The target is the DUF4911 domain-containing protein from Desulfofustis.

Target sequence: MTVFQEKRLTETFFRIEPRQFHLVKFILEGYDNLAVLSSLSSTSGLIRLRCAEESLPDLIGLLTALAPTIKRNRLV

Starting design, an antibody Fv with a heavy (VH) and a light (VL) variable domain, each numbered sequentially along its own chain: VH: EVQLVESGGGLVQPGGSLRLSCAASGFTVSSYYMHWVRQAPGKGLEWVAYINLRAGRTSYADSVKGRFTISADTSKNTAYLQMNSLRAEDTAVYYCARNTRPYSVLLFMDYWGQGTLVTVSS VL: DIQMTQSPSSLSASVGDRVTITCRASQSILNLLAWYQQKPGKAPKLLIYSASTLQSGVPSRFSGSGSGTDFTLTISSLQPEDFATYYCQQLIGKTSTFGQGTKVEIK

Structure prediction before any mutation:
């Protein structure tokens, strides 16, 4: 069942280090009404974040700050 | 020039109520996270609450949940802390502060007011 | 409930000394940590955010390092104006907590 609200929801996709998922989830859930996090692939670290359009700048700002510590790194 | 000016502190009896104001200039309060942080005499800093009106987010420390309410009025560019059921342990200097940039949940506080003293004593 | 433990609670140092203050979180906070300076009778001042990013206008002798649970504030050459109390703050979401503070005294 889809619940429609006055605010539009948007989706953002991000690839993180898979073992960081639970910590990223914990951090995001600490911000009431910021985003709903879903794991789309536990092996690849693909996640989906749904948020109100008004919250997108907040979400991007947080993810940008976290990126050095949560992004999946590739070894040479 | 960014400025934050707290007011409304004073002496109040236990169980009483008080409303603090944080008048802001040089920025729009609705675009930032506005915070209250308190410091009991001779003690460290304790975060109390934040609000962001644009995002519709508020949060409170466990020590004040259910007793304190943070709010803001865009037309007056002012944040408020309504304090009810006050206790002796609420005695502190109360600072308001804003986060470092608009539209950010990164709750680093770059501008602070001068503080207003609240004393809860019979 | 994330506890922030600072050490030492106080220290004495001479002008020119390298000073190191540590902060430990009870669980990983990634890089979501800030450092503040507070002088008596004044509001706190932001020094470092995101563990290692220097706030604008803060002297380069201040630096921050660490990630996860262990964080360090370093003053490379202590100046007379650095006599203050320093606080770390964790910034994960729903609530925020400060360390208990570290008082830096000039010998």
């Amino acid at each position: 069942m889809t619940v429609f609200q006055e605010k539009r929801l948007t989706e953002t996709f991000f690839r993180i280090e898979p073992r960081q998922f639970h910590l990223v989830k914990f951090i995001l859930e600490g911000y009431d009404n910021l985003a709903v996090l879903s794991s789309l692939s536990s092996t690849s670290g693909l996640i989906r974040l749904r948020c109100a359009e008004e919250s997108l700048p907040d979400l991007i700002g947080l993810l940008t700050a976290l990126a050095p510590t949560i992004k999946r790194n590739r070894l040479v | 020039e960014v400025q934050l000016v707290e007011s409304g502190g004073g002496l109040v009896q236990p169980g009483g109520s008080l409303r603090l104001s944080c008048a802001a200039s040089g920025f729009t309060v609705s675009s930032y996270y506005m915070h209250w942080v308190r410091q009991a005499p001779g003690k460290g800093l304790e975060w109390v609450a934040y609000i962001n009106l644009r995002a519709g987010r508020t949060s409170y420390a466990d020590s004040v949940k259910g007793r304190f309410t943070i709010s803001a009025d865009t037309s007056k560019n002012t944040a408020y802390l309504q304090m009810n059921s006050l206790r002796a342990e609420d005695t502190a200097v109360y600072y308001c502060a804003r986060n470092t940039r608009p539209y950010s949940v990164l709750l680093f506080m770059d501008y602070w007011g001068q503080g207003t003293l609240v004393t809860v004593s019979s | 409930d994330i506890q922030m433990t600072q050490s030492p609670s106080s220290l004495s140092a001479s002008v020119g000394d390298r000073v190191t203050i540590t902060c430990r979180a009870s669980q990983s906070i990634l890089n979501l940590l800030a450092w503040y300076q507070q002088k008596p009778g004044k509001a706190p001042k932001l020094l470092i955010y995101s563990a290692s990013t220097l706030q604008s206008g803060v002297p380069s002798r201040f630096s921050g390092s660490g990630s996860g649970t262990d964080f360090t504030l370093t003053i490379s050459s202590l100046q007379p104006e650095d006599f203050a109390t320093y606080y770390c703050q964790q910034l994960i979401g729903k609530t925020s907590t400060f360390g208990q503070g570290t008082k830096v005294e000039i010998k």

The structures here, and every effect on binding, came from computation; none of it was measured.

The VH p.Tyr50Leu + VL p.Ser50Arg variant was predicted to bind the target worse than the starting design, the first incumbent, which therefore stayed in place. VH Tyr50, in the second heavy-chain binding loop (CDR-H2), had only grazed the target's Tyr31, and VL Ser50, in CDR-L2, had only grazed the target's Ala65. Neither replacement could be placed with confidence. The leucine gave up an aromatic ring and a hydroxyl, while the arginine brought a charge near a small nonpolar residue; either might have hurt, and the pair cannot say which.

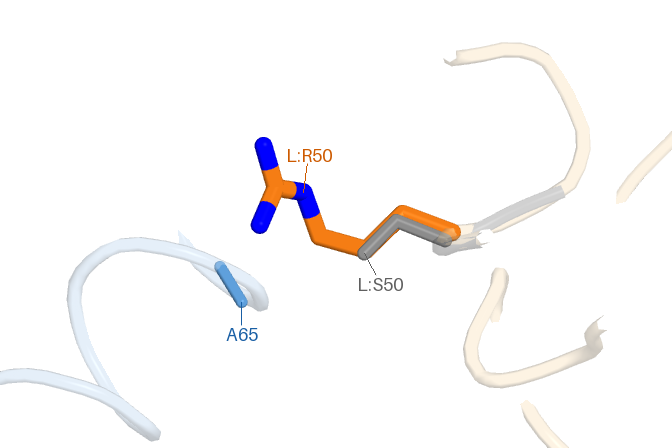
Close-up of VL p.Ser50Arg laid onto the starting design's pose beside the target's Ala65, with the old side chain in gray, the new one in orange and the target in blue. Dashes in these pictures mark polar contacts in a single prediction; the discussion ignores those that don't recur across predictions.

Here is the call for VH p.Tyr50Lys + VL p.Leu91Met: predicted binding was down, and the incumbent stood. Lysine replaced the same CDR-H2 tyrosine near the target's Tyr31. VL Leu91, in CDR-L3, had used its backbone, not its side chain, to hydrogen-bond to Tyr31. The model gave no trustworthy position for either new residue, so the contacts do not explain the drop. Methionine still has a backbone that could make that bond, at least in principle.

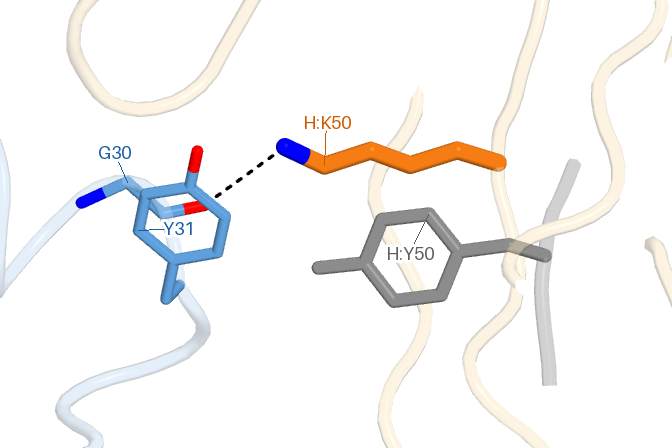
Close-up of VH p.Tyr50Lys with the target's Gly30 and Tyr31.

VH p.Leu106Gly + VL p.Leu91Phe vs. the incumbent: weaker, by prediction, so neither mutation was kept. VH Leu106, in CDR-H3, had packed against the target's Leu62 and Ala65, a nonpolar patch. Glycine has no side chain to offer there, which probably cost something. The phenylalanine put a bulkier ring at VL position 91, whose backbone had bonded to the target's Tyr31. The new arrangement was too uncertain to divide the blame.

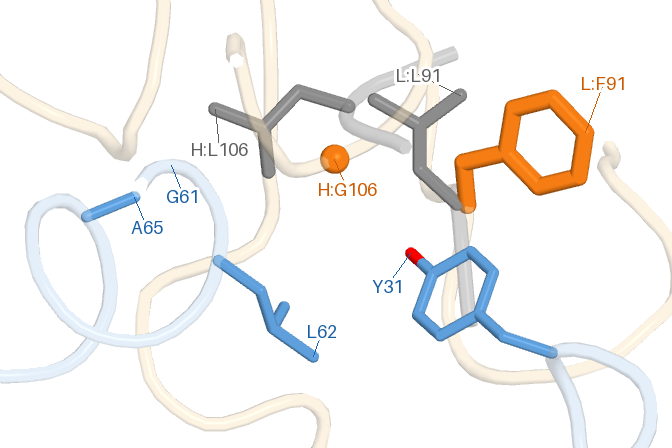
Close-up of VH p.Leu106Gly and VL p.Leu91Phe with the target's Tyr31, Gly61, Leu62 and Ala65.

After VH p.Arg57Leu + VH p.Leu107Ile, the binder was expected to bind more loosely, and the starting design remained the incumbent. VH Arg57, in CDR-H2, had been busy: a salt bridge with the target's Asp58, hydrogen bonds to Ser55 and to the backbone of Asn33, and packing on Leu34. VH Leu107, in CDR-H3, had made no lasting contact. The variant's interface was not resolved reliably, but leucine cannot supply arginine's positive charge opposite Asp58, and that is the likelier source of the loss.

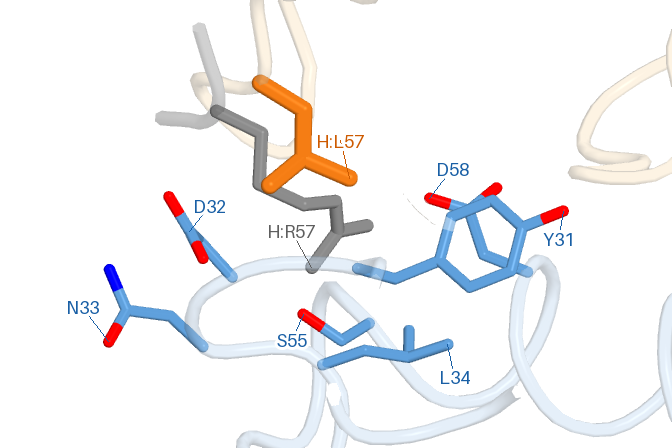
Close-up of VH p.Arg57Leu with the target's Tyr31, Asp32, Asn33, Leu34, Ser55 and Asp58.

On the matter of VH p.Ala55Tyr + VH p.Leu107Lys, predicted binding was essentially unaffected, and the incumbent was retained. VH Ala55, in CDR-H2, had just brushed the target's Asp58; the tyrosine hydrogen-bonded to it. Lys107 came only lightly against Gly30 and Tyr31. Elsewhere, VH Tyr33 moved its hydrogen bond from Asp58 to Asp32, VL Leu32 gained packing on Tyr31, and VH Arg57 lost its packing on Leu34 and its bond to Ser55. The gains and losses may simply have offset each other.

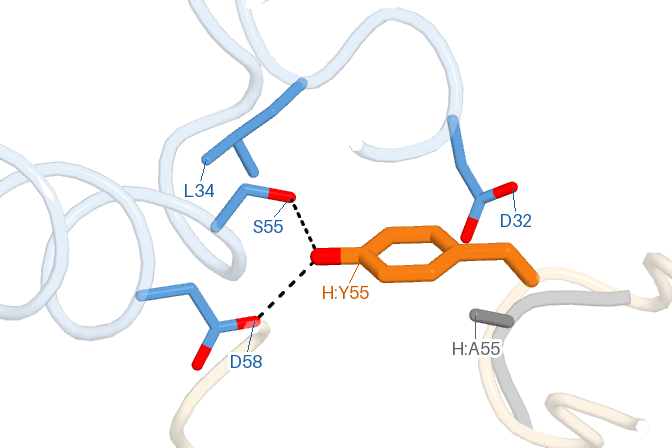
Close-up of VH p.Ala55Tyr, with the old binder laid onto the new pose, and the target's Asp32, Leu34, Ser55 and Asp58.

Quality-control note on VL p.Ile92Gly: predicted affinity up. This design became the incumbent. VL Ile92, in CDR-L3, had packed on the target's Phe26 and Ile27, and the glycine kept no more than a slight touch on Ile27. Counting contacts would have suggested the opposite result. One inference is that the bulky side chain had been crowding this spot, costing more than its nonpolar packing returned.

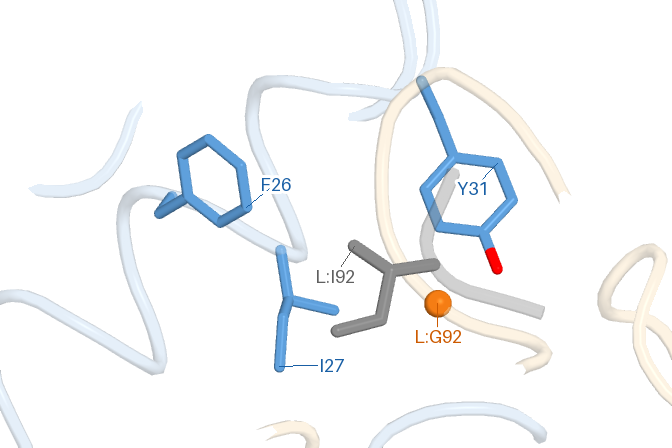
Close-up of VL p.Ile92Gly with the target's Phe26, Ile27 and Tyr31.

The VL p.Leu30Ala variant was predicted to bind the target about as well as the new incumbent, which was kept. VL Leu30, in CDR-L1, had packed on the target's Leu23, Ile27, Leu66 and Ile70; the shorter alanine packed on Thr69 instead. VL Ile2 gained packing on Phe26, and VL Ser67 a hydrogen bond to Thr69. Against that, VH Arg57 lost its bond to Ser55 and its salt bridge with Asp58, and VL Asn31 lost its packing on Thr69. The lost leucine packing was perhaps offset by the new contacts nearby.

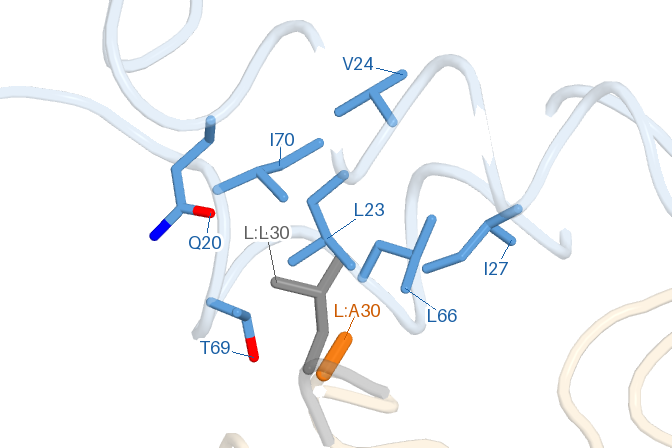
Close-up of VL p.Leu30Ala with the target's Gln20, Leu23, Val24, Ile27, Leu66, Thr69 and Ile70.

Here is the call for VH p.Val105Ile + VH p.Leu106Pro: predicted binding was up, and both mutations were carried forward. These are neighbors in CDR-H3. Val105 had packed on the target's Tyr31 and Leu62; isoleucine, one carbon larger, packed on those two plus Leu34 and Asp58, and its backbone paired with that of Leu62. Leu106 had no lasting contact in this incumbent, whereas proline packed on Leu62 and Ala65. The extra nonpolar contact plausibly helped, though the pair does not show how much each residue contributed.

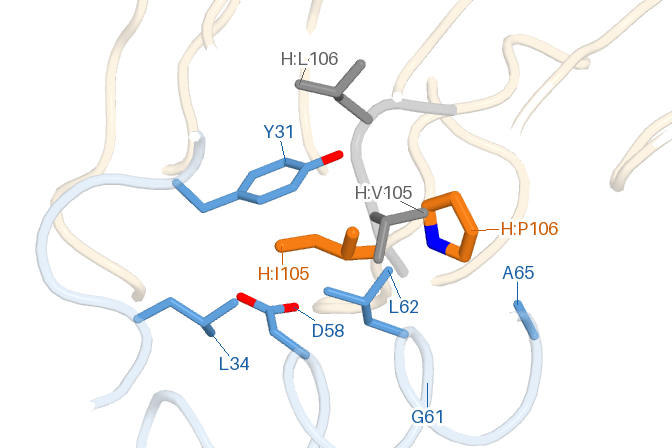
Close-up of VH p.Val105Ile and VH p.Leu106Pro with the target's Tyr31, Leu34, Asp58, Gly61, Leu62 and Ala65.

VH p.Tyr50Lys + VL p.Leu32Lys vs. the incumbent: far weaker, by prediction, and both were dropped. VH Tyr50 again had only a marginal touch on the target's Tyr31. VL Leu32, in CDR-L1, had packed into a greasy group made of the target's Ile27, Leu62 and Leu66. The predicted positions of the two lysines could not be trusted, but placing a charged side chain among those nonpolar residues is a reasonable explanation for much of the damage.

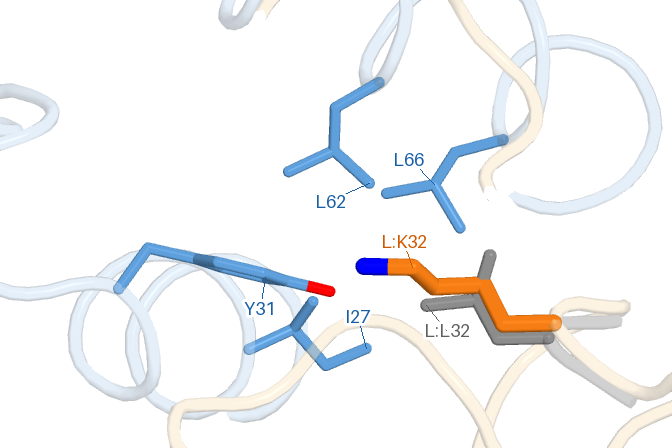
Close-up of VL p.Leu32Lys laid onto the earlier design's pose, with the target's Ile27, Tyr31, Leu62 and Leu66.

After VH p.Tyr103Pro + VL p.Gln27Asn, the binder was expected to bind more loosely, and the incumbent held. VH Tyr103, in CDR-H3, had packed on the target's Pro57, and so did the proline that replaced it. VL Gln27, in CDR-L1, had packed on Phe26, a contact the shorter asparagine did not keep. VH Arg57 also lost its hydrogen bond to the backbone of Asn33. The missing reach of asparagine may have contributed, but the two mutations were never separated.

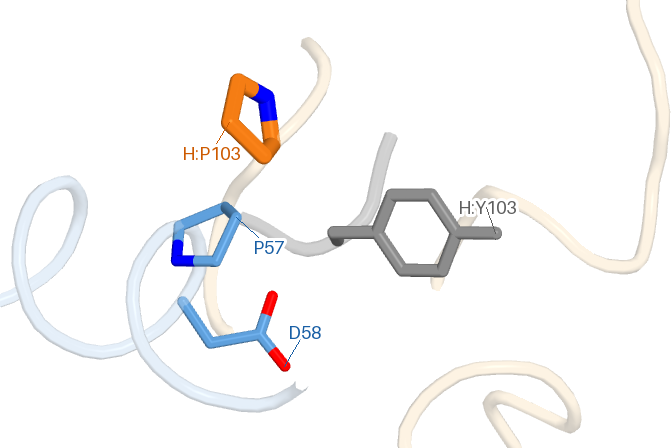
Close-up of VH p.Tyr103Pro with the target's Pro57 and Asp58.

On the matter of VH p.Pro106Leu + VL p.Leu30Ala, predicted binding suffered, and the incumbent kept its proline and its leucine. Leu106 packed on the target's Asp58 rather than on Leu62 and Ala65, trading nonpolar partners for a charged one. Ala30 again packed on Thr69 in place of Leu23, Ile27, Leu66 and Ile70. The salt bridge between VH Arg57 and Asp58 disappeared, as did VL Asn31's packing on Thr69. Since the alanine alone had been roughly neutral in an earlier background, suspicion leaned toward position 106, without proof.

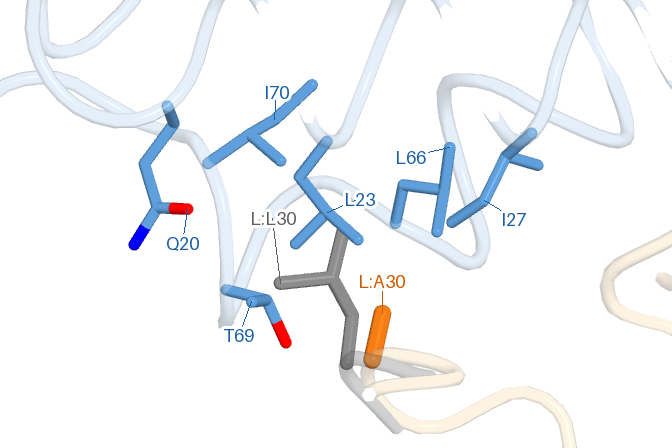
Close-up of VL p.Leu30Ala with the target's Gln20, Leu23, Ile27, Leu66, Thr69 and Ile70.

Quality-control note on VH p.Tyr50Leu + VH p.Ala55Asp: predicted affinity down. The incumbent was unchanged. In CDR-H2, Leu50 found no lasting partner, and Asp55 placed a negative charge close to the target's own negative Asp58. VH Arg57 lost its hydrogen bonds to Ser55 and to the backbone of Asn33, along with its packing on Leu34. Repulsion between the two aspartates is a sensible suspect, although the change at position 50 came with it.

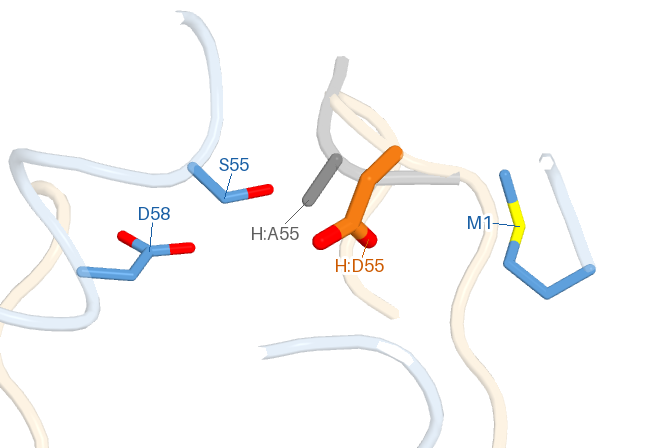
Close-up of VH p.Ala55Asp with the target's Met1, Ser55 and Asp58.

The VL p.Gly92Leu variant was predicted to bind the target far worse, so the glycine stayed. VL Gly92, in CDR-L3, had made only faint contact with the target's Phe26 and Ile27. Leucine is nonpolar like those neighbors, yet the model could not settle on a dependable placement for it. As the only mutation, it carries the result alone, and its bulk is the likeliest problem.

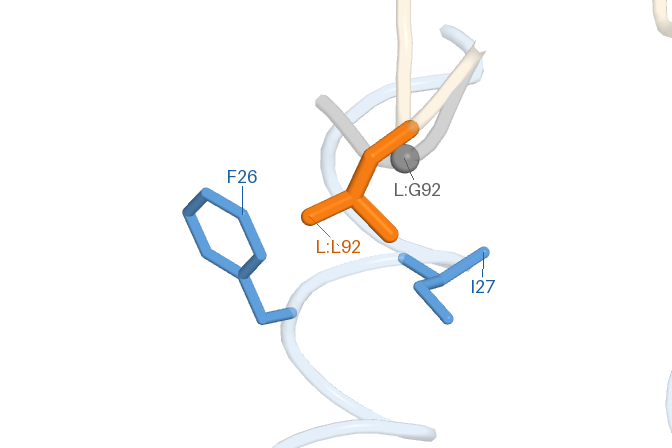
Close-up of VL p.Gly92Leu with the target's Phe26 and Ile27.

Here is the call for VH p.Ala55Val + VL p.Leu30Ala: predicted binding was up, and this design became the incumbent. In CDR-H2, Ala55 had scarcely met the target's Asp58, while valine packed on Glu54. In CDR-L1, alanine once more exchanged leucine's nonpolar partners for Thr69. VL Ile2 gained packing on Phe26, and VL Asn31 lost its packing on Thr69. Valine's added nonpolar surface may have helped, but it was not tested alone, so the credit stays shared.

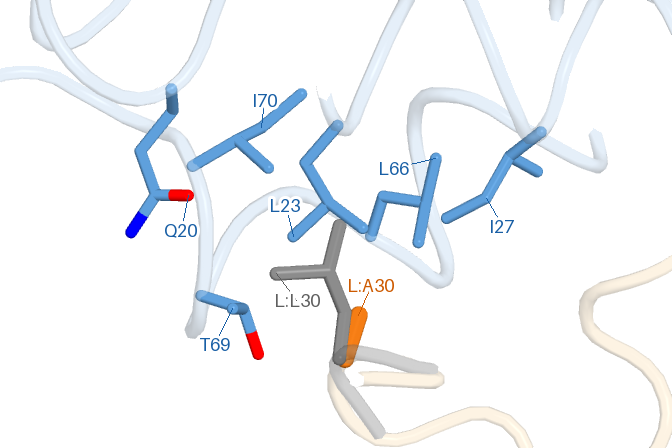
Close-up of VL p.Leu30Ala with the target's Gln20, Leu23, Ile27, Leu66, Thr69 and Ile70.

VH p.Pro106Leu + VL p.Gly92Leu vs. the incumbent: far weaker, by prediction, and neither was adopted. The direct contacts actually grew: Leu106 packed on the target's Leu62 as well as Ala65, Leu92 packed on Phe26 and Ile27, and the backbone of VL Lys94 paired with that of Gly30. The losses lay elsewhere. VH Tyr33 no longer packed on Asp58, VH Arg57 no longer packed on Tyr31, and VH Ile105 lost its backbone pairing with Leu62. Added local packing evidently did not make up for a disturbed interface.

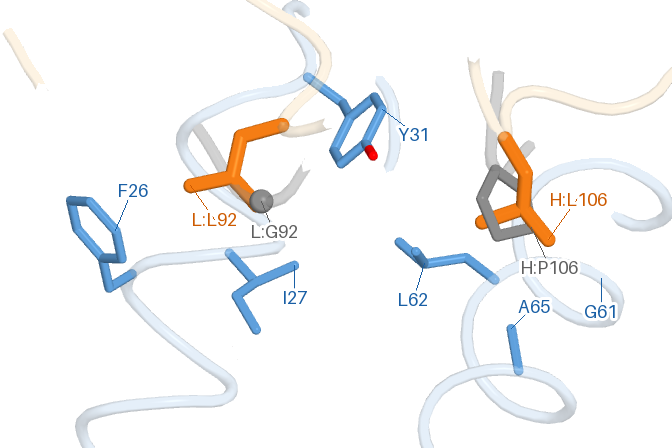
Close-up of VH p.Pro106Leu and VL p.Gly92Leu with the target's Phe26, Ile27, Tyr31, Gly61, Leu62 and Ala65.

After VL p.Ala30Leu + VL p.Gly92Leu, the binder was expected to bind far more loosely, and the incumbent was kept. The first mutation restored the original CDR-L1 leucine where alanine had packed on the target's Thr69; the second refilled the CDR-L3 position that had lightly met Phe26 and Ile27. The model had no firm view of where either leucine went. Bulk at position 92 had been costly by itself in the previous incumbent, so it may account for much of this, but the share due to position 30 is unknown.

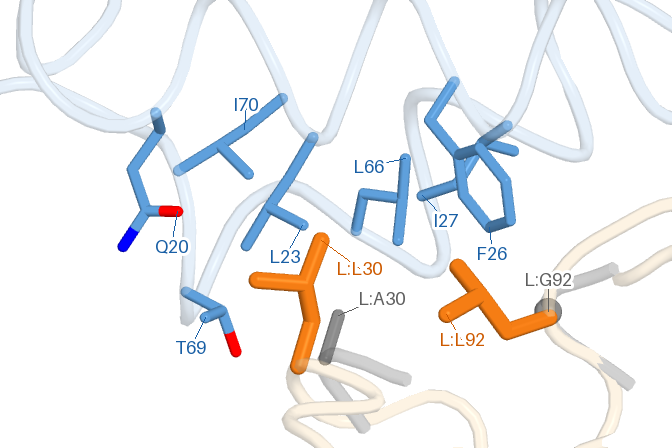
Close-up of VL p.Ala30Leu and VL p.Gly92Leu with the target's Gln20, Leu23, Phe26, Ile27, Leu66, Thr69 and Ile70.

On the matter of VH p.Pro106Leu, predicted binding suffered badly, and the proline was retained. This time the mutation stood alone. Leucine packed on the target's Leu62 where proline had packed on Ala65, so a nonpolar contact remained, but the neighboring VH Ile105 lost its backbone pairing with Leu62. Proline is the more rigid residue, and it may help hold CDR-H3 in a shape that lets Ile105 make that pairing.

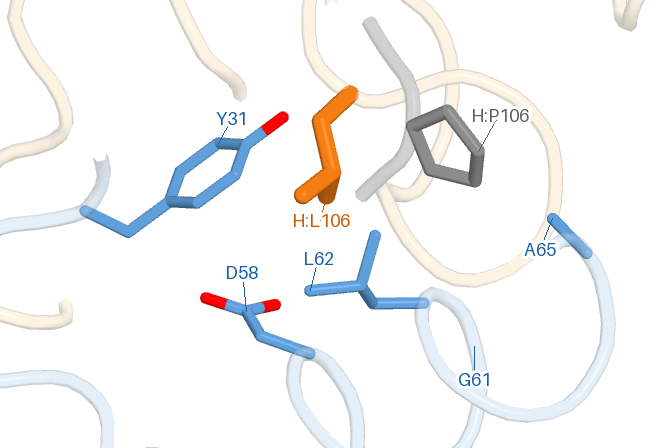
Close-up of VH p.Pro106Leu with the target's Tyr31, Asp58, Gly61, Leu62 and Ala65.

Quality-control note on VL p.Gly92Ile: predicted affinity down. The incumbent kept its glycine. Isoleucine, the residue originally at this CDR-L3 position, recovered packing on the target's Phe26 and Ile27, and VL Lys94 gained a backbone pairing with Gly30. VH Arg57, however, lost its packing on Tyr31. The visible gains do not account for the decline; as before, a side chain here seems to cost more than its contacts return.

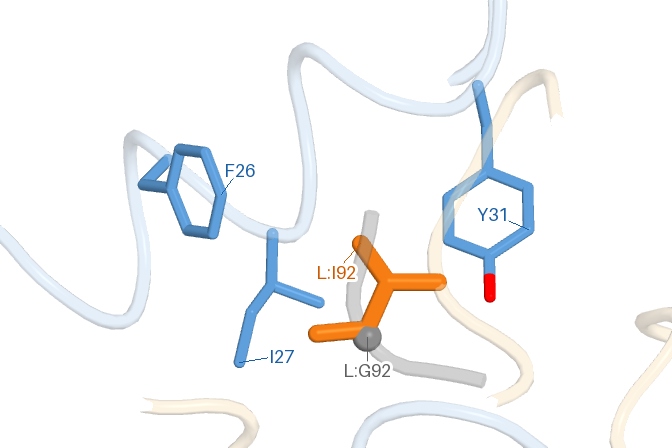
Close-up of VL p.Gly92Ile with the target's Phe26, Ile27 and Tyr31.

The best design overall was therefore the one that introduced VH p.Ala55Val + VL p.Leu30Ala, on top of VL p.Ile92Gly and VH p.Val105Ile + VH p.Leu106Pro. It was predicted to bind far better than the starting design, with moderate confidence in its modelled interface.

Final design: VH: EVQLVESGGGLVQPGGSLRLSCAASGFTVSSYYMHWVRQAPGKGLEWVAYINLRVGRTSYADSVKGRFTISADTSKNTAYLQMNSLRAEDTAVYYCARNTRPYSIPLFMDYWGQGTLVTVSS VL: DIQMTQSPSSLSASVGDRVTITCRASQSIANLLAWYQQKPGKAPKLLIYSASTLQSGVPSRFSGSGSGTDFTLTISSLQPEDFATYYCQQLGGKTSTFGQGTKVEIK

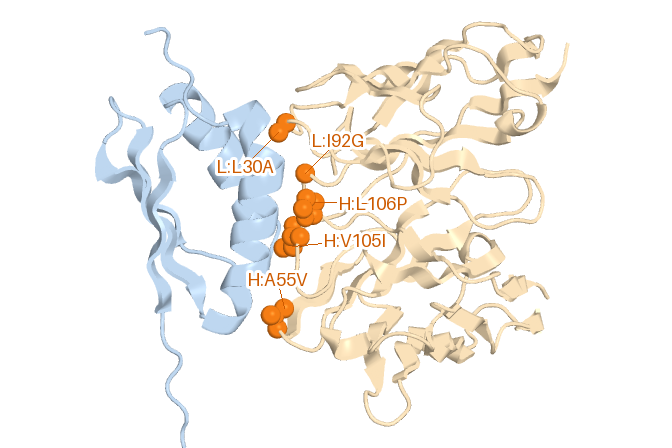
The whole final complex, with the target in pale blue, the binder in pale orange and the side chains that differ from the start as orange spheres.

What the predictions favor against this target is a binder that matches two kinds of surface. Around the target's Asp32, Ser55 and Asp58, they favor positive charge and hydrogen bonding. VH Arg57 is the central residue, and its replacement by leucine was predicted to weaken binding, though alongside a second mutation. VH Tyr33 and VL Lys94 contact the same acidic region but were never varied. At VH position 55, valine is the choice in the best design, tyrosine looked neutral in a pair, and an aspartate facing Asp58 is best avoided.

Around the target's Ile27, Leu62, Ala65 and Leu66, the predictions favor nonpolar side chains of the right shape. VL Leu32 should stay nonpolar; lysine there was part of a very poor pair. In CDR-H3, isoleucine at 105 beside proline at 106 is the preferred combination, and the case for proline over leucine is firm within these predictions because that swap was tested alone. VL position 30 tolerates alanine.

The clearest lesson is VL position 92: keep glycine. Isoleucine and leucine were each predicted to be worse when tested alone, even though isoleucine made more contacts. VH Tyr50 and VL Leu91 also look best left alone, but they were changed only in pairs, so that advice is tentative. More contact at one position is not a reliable sign of a better design if it disturbs the contacts around it.